# Substitutions in a nanobody against a YCII-related protein

Our target is the YCII-related domain-containing protein from Cystobacterineae.

Target sequence: MPSSLFFARLVPNRPDFPLSMTADEQATMRAHGEFLQGQFAAGTLVVAGPVLDPAGVFGMAVFEAESLDEVHRLLERDPARAVGRYEVASMGPSIVRPARPAGS

Starting nanobody, numbered sequentially along the chain: EVQLVESGGGLVQPGGSLTLSCAASGSTSSILLTAWYRQAPGKKRELVAGIDFQGLTDYMDSVKGRFTISRDNAKNSVYLQMNSLRAEDTAVYYCAAVGLRSAGSGDLTGYWGQGTLVTVSS

The two are predicted to dock like this:
């Protein structure tokens, strides 16, 4: 099945996140990190990380999937939905460097 | 661990100027983003201005052209120059920083200063 790339933005529910994280929020972000690592190992996550926007930190990720609906279903399982909202869009033709070999 | 100490607050007349300072100590090389927030009585705390470790800045709309955020890496300090002050700028101003929890980690953490009061009054 052919696959495409999808851009996802995780916008925190409050603009000062990650400042003043509660213990529950910290646990959620750890679980979110584990979710992303699982998607990376499975080959569905291409890249993810925080964007250090001075107007407010947000998360970004690029997923490989067969459809936008598949990405939405995938993100239903992301614990970070407790602390933010996902905005997802299809990407056009993209340039991605090859994965680095193990042990390089 | 990072500690932030604000200074420079005080009483100033409308139209006046004030410079706030935020001195950071501890593992300051882990700081990726520093920002000023303010909270007026009865209002939610709001982001005023931010600066990242490479010098990219942004400001809330109501302070653009009046406030300038800057950083002095040698002194581990971030400044907020406030010009053309108005009564509605009266608030407690807080310095905040976002940084890495540990070296080589992707985890972020946040720190707050104690706040410094700015009063704009005749």
């Amino acid at each position: 099945m052919p696959s495409s790339l999808f851009f996802a933005r995780l916008v925190p529910n409050r603009p000062d996140f990650p400042l003043s994280m509660t213990a529950d929020e910290q646990a959620t972000m750890r679980a979110h990190g584990e979710f992303l690592q699982g998607q990376f190992a499975a080959g569905t996550l291409v890249v993810a990380g925080p964007v250090l926007d001075p107007a407010g930190v947000f998360g970004m990720a690029v997923f490989e999937a067969e459809s936008l609906d598949e990405v939405h279903r995938l993100l239903e399982r992301d614990p970070a939905r407790a602390v933010g909202r996902y905005e997802v869009a299809s990407m056009g033709p993209s340039i991605v460097r090859p994965a680095r070999p193990a042990g390089s | 661990e990072v500690q932030l100490v604000e200074s420079g607050g005080g009483l100033v007349q409308p139209g006046g100027s004030l410079t706030l300072s935020c001195a950071a100590s501890g593992s300051t090389s882990s700081i990726l983003l520093t920002a000023w927030y303010r909270q007026a009585p009865g209002k939610k705390r709001e982001l005023v201005a931010g600066i990242d470790f490479q010098g990219l800045t942004d400001y809330m709309d109501s302070v653009k052209g009046r406030f300038t955020i800057s950083r002095d890496n040698a002194k581990n300090s971030v400044y907020l120059q406030m010009n053309s002050l108005r009564a509605e700028d009266t608030a407690v101003y807080y310095c905040a920083a976002v940084g890495l929890r540990s070296a080589g980690s992707g985890d972020l953490t946040g720190y707050w200063g104690q706040g410094t009061l700015v009063t704009v009054s005749s």

Nothing here is measured: the structures and all effects on binding are computed predictions.

## Trial 1

We begin with two binder substitutions, L to K at position 32 in CDR1 and G to Y at position 50 in CDR2. Predicted affinity falls, so we keep the parent. There, binder L32 rests against target L52 and binder G50 grazes target P54. The variant cannot be placed reliably, but charge or bulk may suit this nonpolar patch poorly.

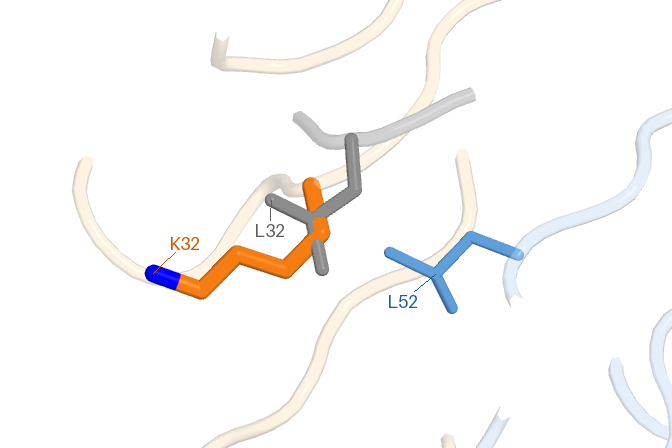
L to K at position 32 beside target L52, with the old side chain gray, the new one orange and the target blue. Each close-up shows one of several predicted models, with close polar atoms joined by dashes; some don't hold up in repeat predictions, and the text doesn't count them.

## Trial 2

In CDR3, we try S to T at position 105 and T to S at position 109. The pair is computed to be favorable and gives us a new parent. Neither position had a steady contact. Now binder T105 brushes target G33, L36 and Q37, and binder S109 brushes target P18 and M21. Binder D107 also meets target R30 while other contacts disappear, suggesting a shift in seating.

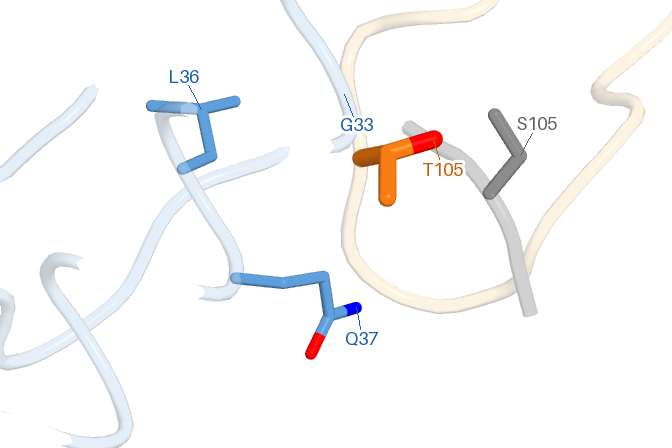
S to T at position 105 near target G33, L36 and Q37, with the old binder overlaid on the new pose.

## Trial 3

Next come L to I at position 33, R to P at position 101 and S to H at position 109. Predicted affinity falls sharply, and the parent stays. Removing binder R101 should ease repulsion from target R30, yet no dependable pose emerges. Proline may distort CDR3, or histidine may crowd target P18 and M21.

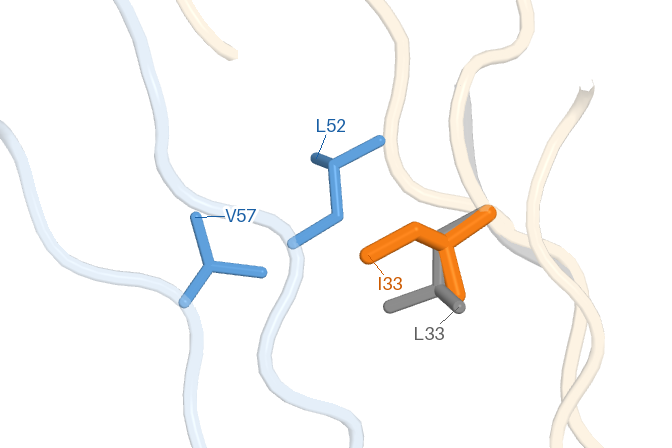
L to I at position 33, overlaid on the parent's pose, with target L52 and V57.

## Trial 4

What about L to I at position 32 with D to Y at position 52? This is computed to be strongly unfavorable, and we discard it. Both original side chains lie against target L52. Their replacements may fit that leucine badly, though we have no trustworthy structure to check.

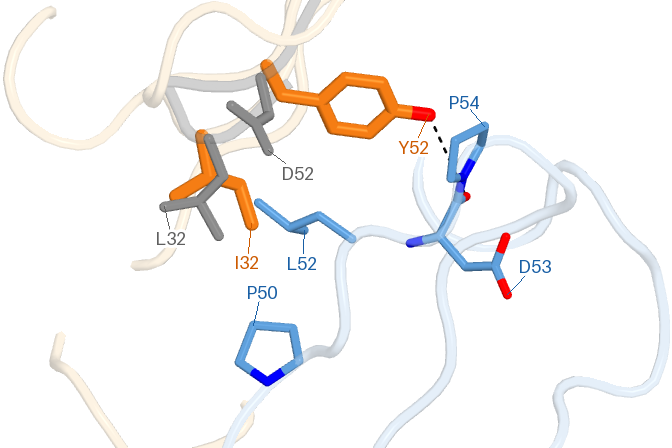
D to Y at position 52 and L to I at position 32, with target P50, L52, D53 and P54.

## Trial 5

We now combine D to T at position 52, G to L at position 104 and D to E at position 107. Predicted affinity rises, and all three carry forward. Binder T52 keeps target L52 and adds target P54. Binder position 104 goes from grazing target Q37 to making a backbone hydrogen bond with it. Binder E107 forms a salt bridge with target R30, plausibly because glutamate reaches farther than aspartate. Any of these could contribute.

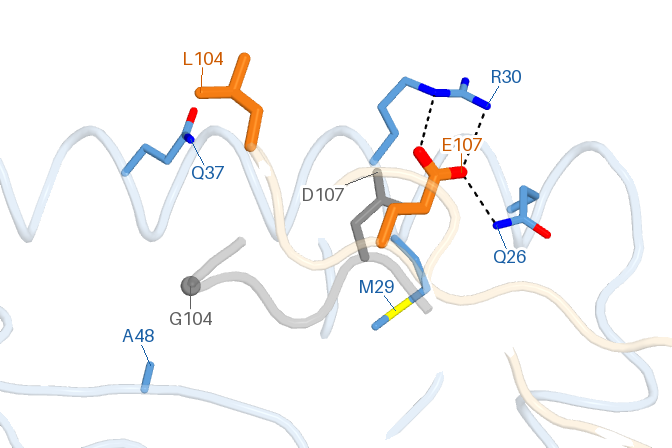
D to E at position 107 and G to L at position 104, with target Q26, M29, R30 and Q37.

## Trial 6

Take G to A at position 50, L to V at position 56 and G to A at position 99. The set is computed to be favorable, and this design becomes the parent. With its added methyl, binder A50 settles against target P54, which glycine only skimmed. Binder V56 retains contact with that ring, and binder A99 has no steady partner. Binder D58 also loses its close approach to target D53, so better packing or less repulsion may be responsible.

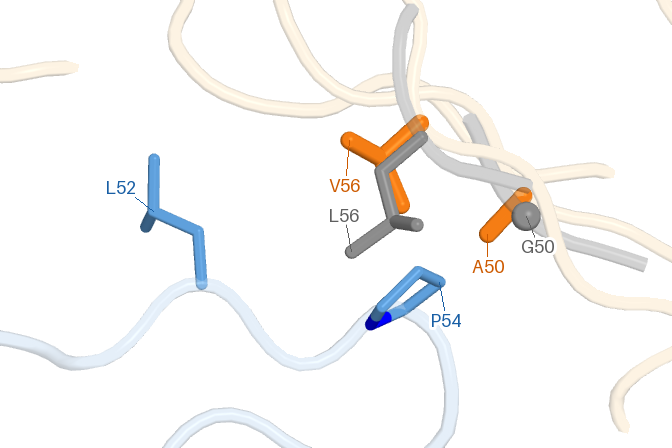
L to V at position 56 and G to A at position 50, with target L52 and P54.

## Trial 7

Back in CDR3, we try E to D at position 107 and G to D at position 110. Predicted affinity falls steeply, and neither is kept. In the parent, binder E107 bonds to target Q26 and R30, and binder G110 shares a backbone hydrogen bond with target P18. The variant has no reliable pose. Since earlier parents accommodate D107, we might suspect the lost glycine.

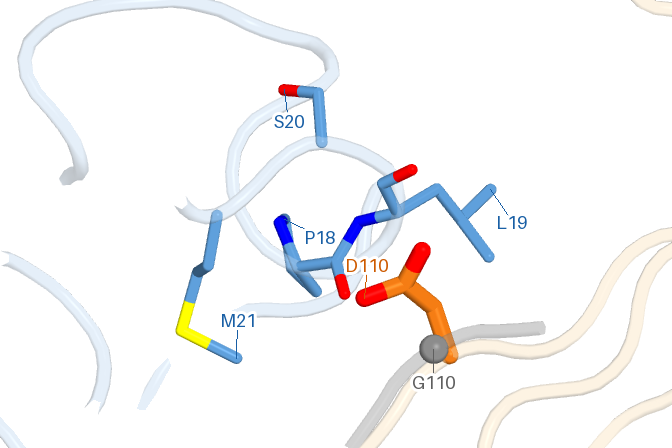
G to D at position 110, with target P18, L19, S20 and M21.

## Trial 8

Here we have L to I at position 33, V to A at position 56 and D to I at position 58. Together they are computed to be unfavorable, so the parent stands. Binder I33 gains packing against target L52, and position 58 still touches target P54. Binder A56, however, loses that proline, perhaps because alanine is too short.

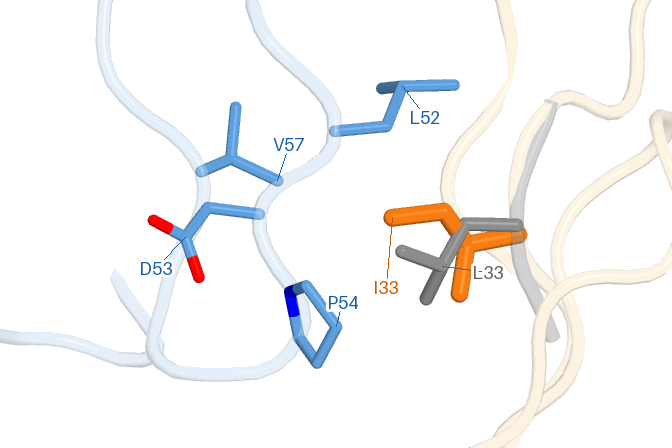
L to I at position 33, with target L52, D53, P54 and V57.

## Trial 9

D to I at position 58 returns, alongside A to Y at position 97 and Y to H at position 111. We see a large fall in predicted affinity and keep none. Binder I58 adds target A55, while binder L33 replaces V56 against target P54. Both CDR3 positions still only graze target L19. These contacts do not explain so large a loss.

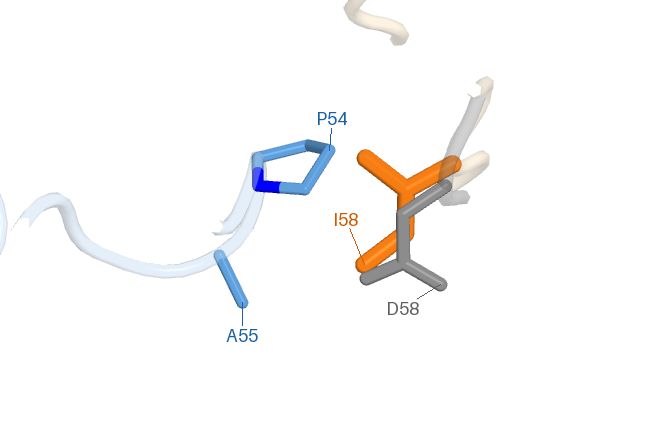
D to I at position 58, with target P54 and A55.

## Trial 10

Consider T to N at position 52, T to S at position 105 and E to G at position 107. Predicted affinity falls, leaving the parent in place. Binder N52 trades packing on target L52 for a hydrogen bond to its backbone, and binder S105 loosens against target G33. Binder G107 loses target Q26 and R30 altogether. The missing salt bridge may outweigh the new bond.

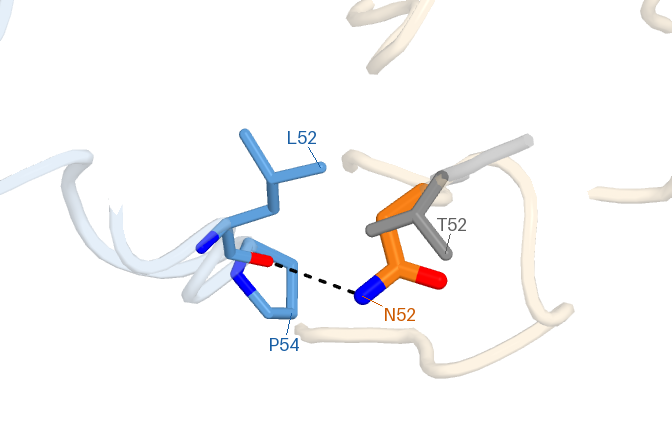
T to N at position 52, with target L52 and P54.

## Trial 11

Now we make T to D at position 105, E to G at position 107 and L to P at position 108. The result is computed to be highly unfavorable and is set aside. Binder D105 leaves target G33, and the salt bridge vanishes again. Binder P108 only skims target P18 and P50, where leucine packed. The backbone hydrogen bond to target Q26 also goes, possibly because proline has no amide hydrogen.

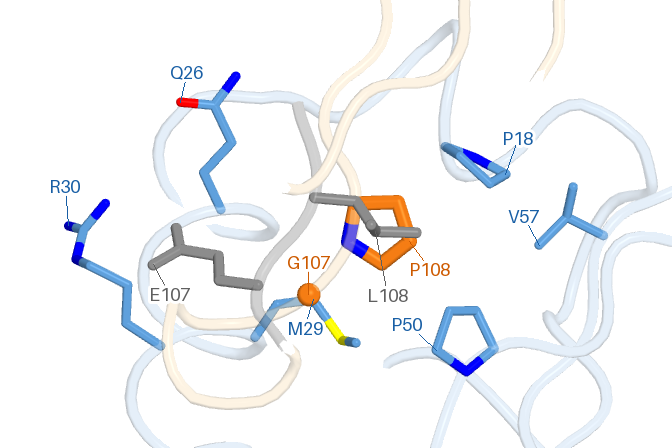
L to P at position 108 and E to G at position 107, with target P18, Q26, R30 and P50.

## Trial 12

Suppose we introduce two aromatics, L to F at position 32 and S to Y at position 109. Predicted affinity falls far below that of the parent, which we retain. Binder L32 normally meets target L52, and binder S109 lightly touches target P18, M21 and Q26. Rings may be too bulky here, but the variant's placement is uncertain.

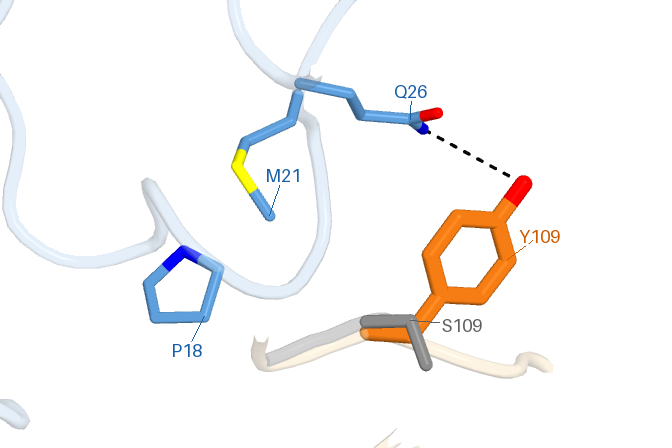
S to Y at position 109, with target P18, M21 and Q26.

## Trial 13

This trial joins A to Y at position 97, R to D at position 101 and L to W at position 108. It is computed to be very unfavorable, so the parent continues. Binder D101 removes a positive charge near target R30, and binder W108 spreads across target P18, M21, P50 and V57. Yet binder positions 107 and 108 both lose their hydrogen bonds to target Q26. Broader packing may not compensate, and binder Y97 could also be costly.

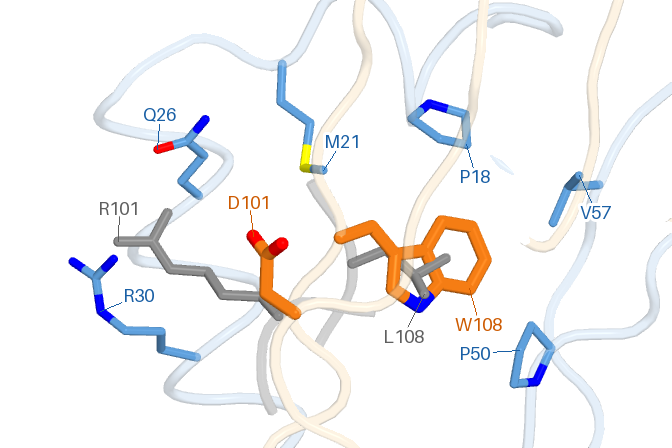
L to W at position 108 and R to D at position 101, with target P18, M21, Q26, R30, P50 and V57.

## Trial 14

We turn to L to Y at position 32, L to P at position 108 and S to P at position 109. Predicted affinity falls heavily, and we drop all three. No convincing pose remains. Adjacent prolines may bend CDR3 away from target P18 and Q26, while tyrosine may fit target L52 poorly.

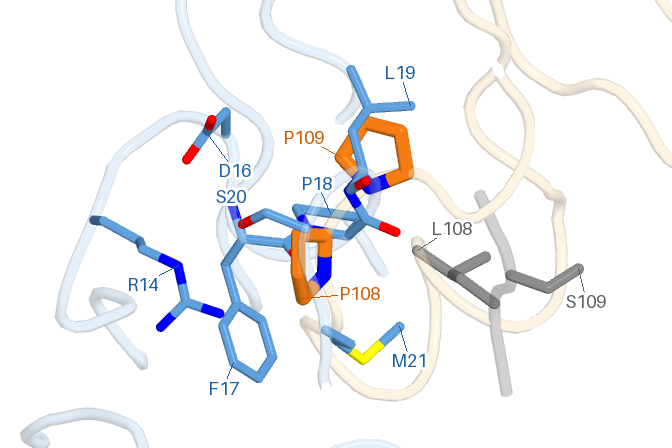
L to P at position 108 and S to P at position 109, overlaid on the parent's pose near target P18, L19 and M21.

## Trial 15

Within CDR3, we try L to Y at position 104, T to Q at position 105 and G to L at position 110. These are computed to be strongly unfavorable and are not adopted. The original residues contact target Q37, G33 and P18, respectively. Each replacement is larger, so crowding is plausible, although no reliable pose confirms it.

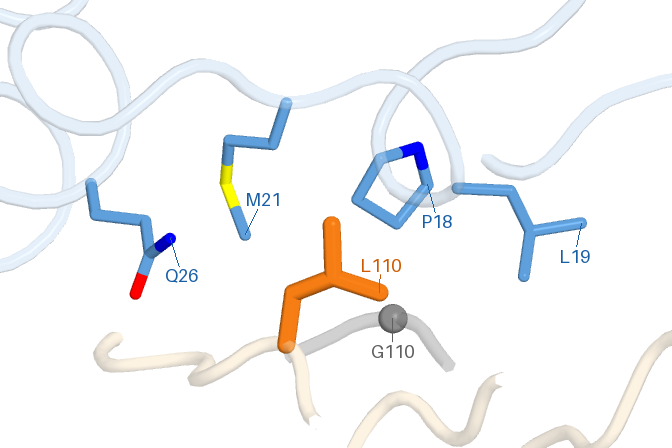
G to L at position 110, with target P18, L19, M21 and Q26.

## Trial 16

Next are Q to F at position 54, S to L at position 109 and G to D at position 110. Predicted affinity falls sharply, and the parent holds. Binder Q54 only grazed target L52, whereas binder G110 bonded to the backbone of target P18. The variant cannot be placed with confidence; a side chain at 110 may obstruct that close approach.

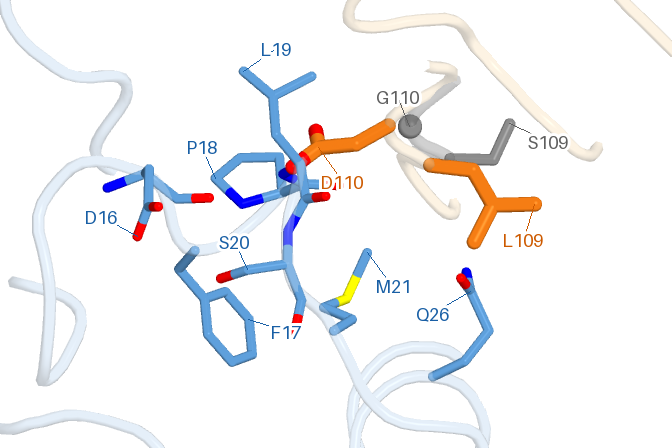
G to D at position 110 and S to L at position 109, overlaid on the parent's pose near target P18, M21 and Q26.

## What the target asks of a binder

The best design comes from trial 6 and includes the substitutions of trials 2 and 5. Its predicted affinity is far above the start's, and its modelled interface is moderately confident.

Final sequence: EVQLVESGGGLVQPGGSLTLSCAASGSTSSILLTAWYRQAPGKKRELVAAITFQGVTDYMDSVKGRFTISRDNAKNSVYLQMNSLRAEDTAVYYCAAVALRSALTGELSGYWGQGTLVTVSS

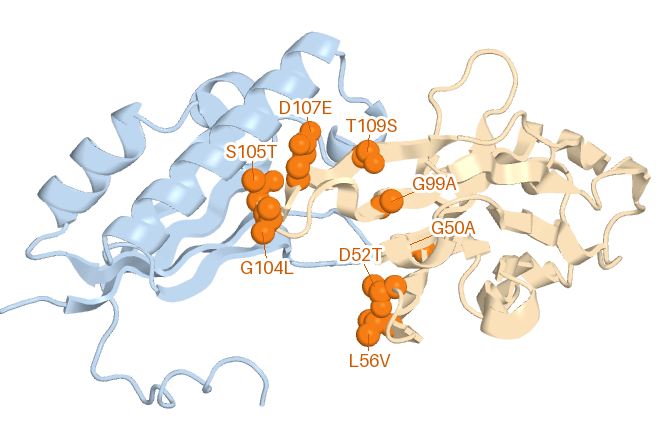
The final complex, with the target pale blue, the binder pale orange and side chains that differ from the start as orange spheres.

The predictions favor nonpolar packing over two target loops. On one, binder L32, T52 and F53 surround target L52, binder A50, V56 and D58 meet target P54, and binder L47 covers target A55. On the other, binder Y37, A96, V98 and W112 gather around target L19, while binder V98 and L108 cover target P18.

Polar contacts complete the favored arrangement: glutamate at binder 107 for target R30 and Q26, binder R45 for target D16, and backbone hydrogen bonds from binder L104, L108 and G110 to target Q37, Q26 and P18, respectively. Compact threonine at binder 105 sits against target G33.

The predictions lean toward keeping leucine at binder 32 and 108, serine at 109 and glycine at 110. They discourage prolines in CDR3, added bulk at 97 or 108 through 110, and trimming away the contacts at 56 and 107. Because the substitutions always come in groups, each of these preferences remains an inference.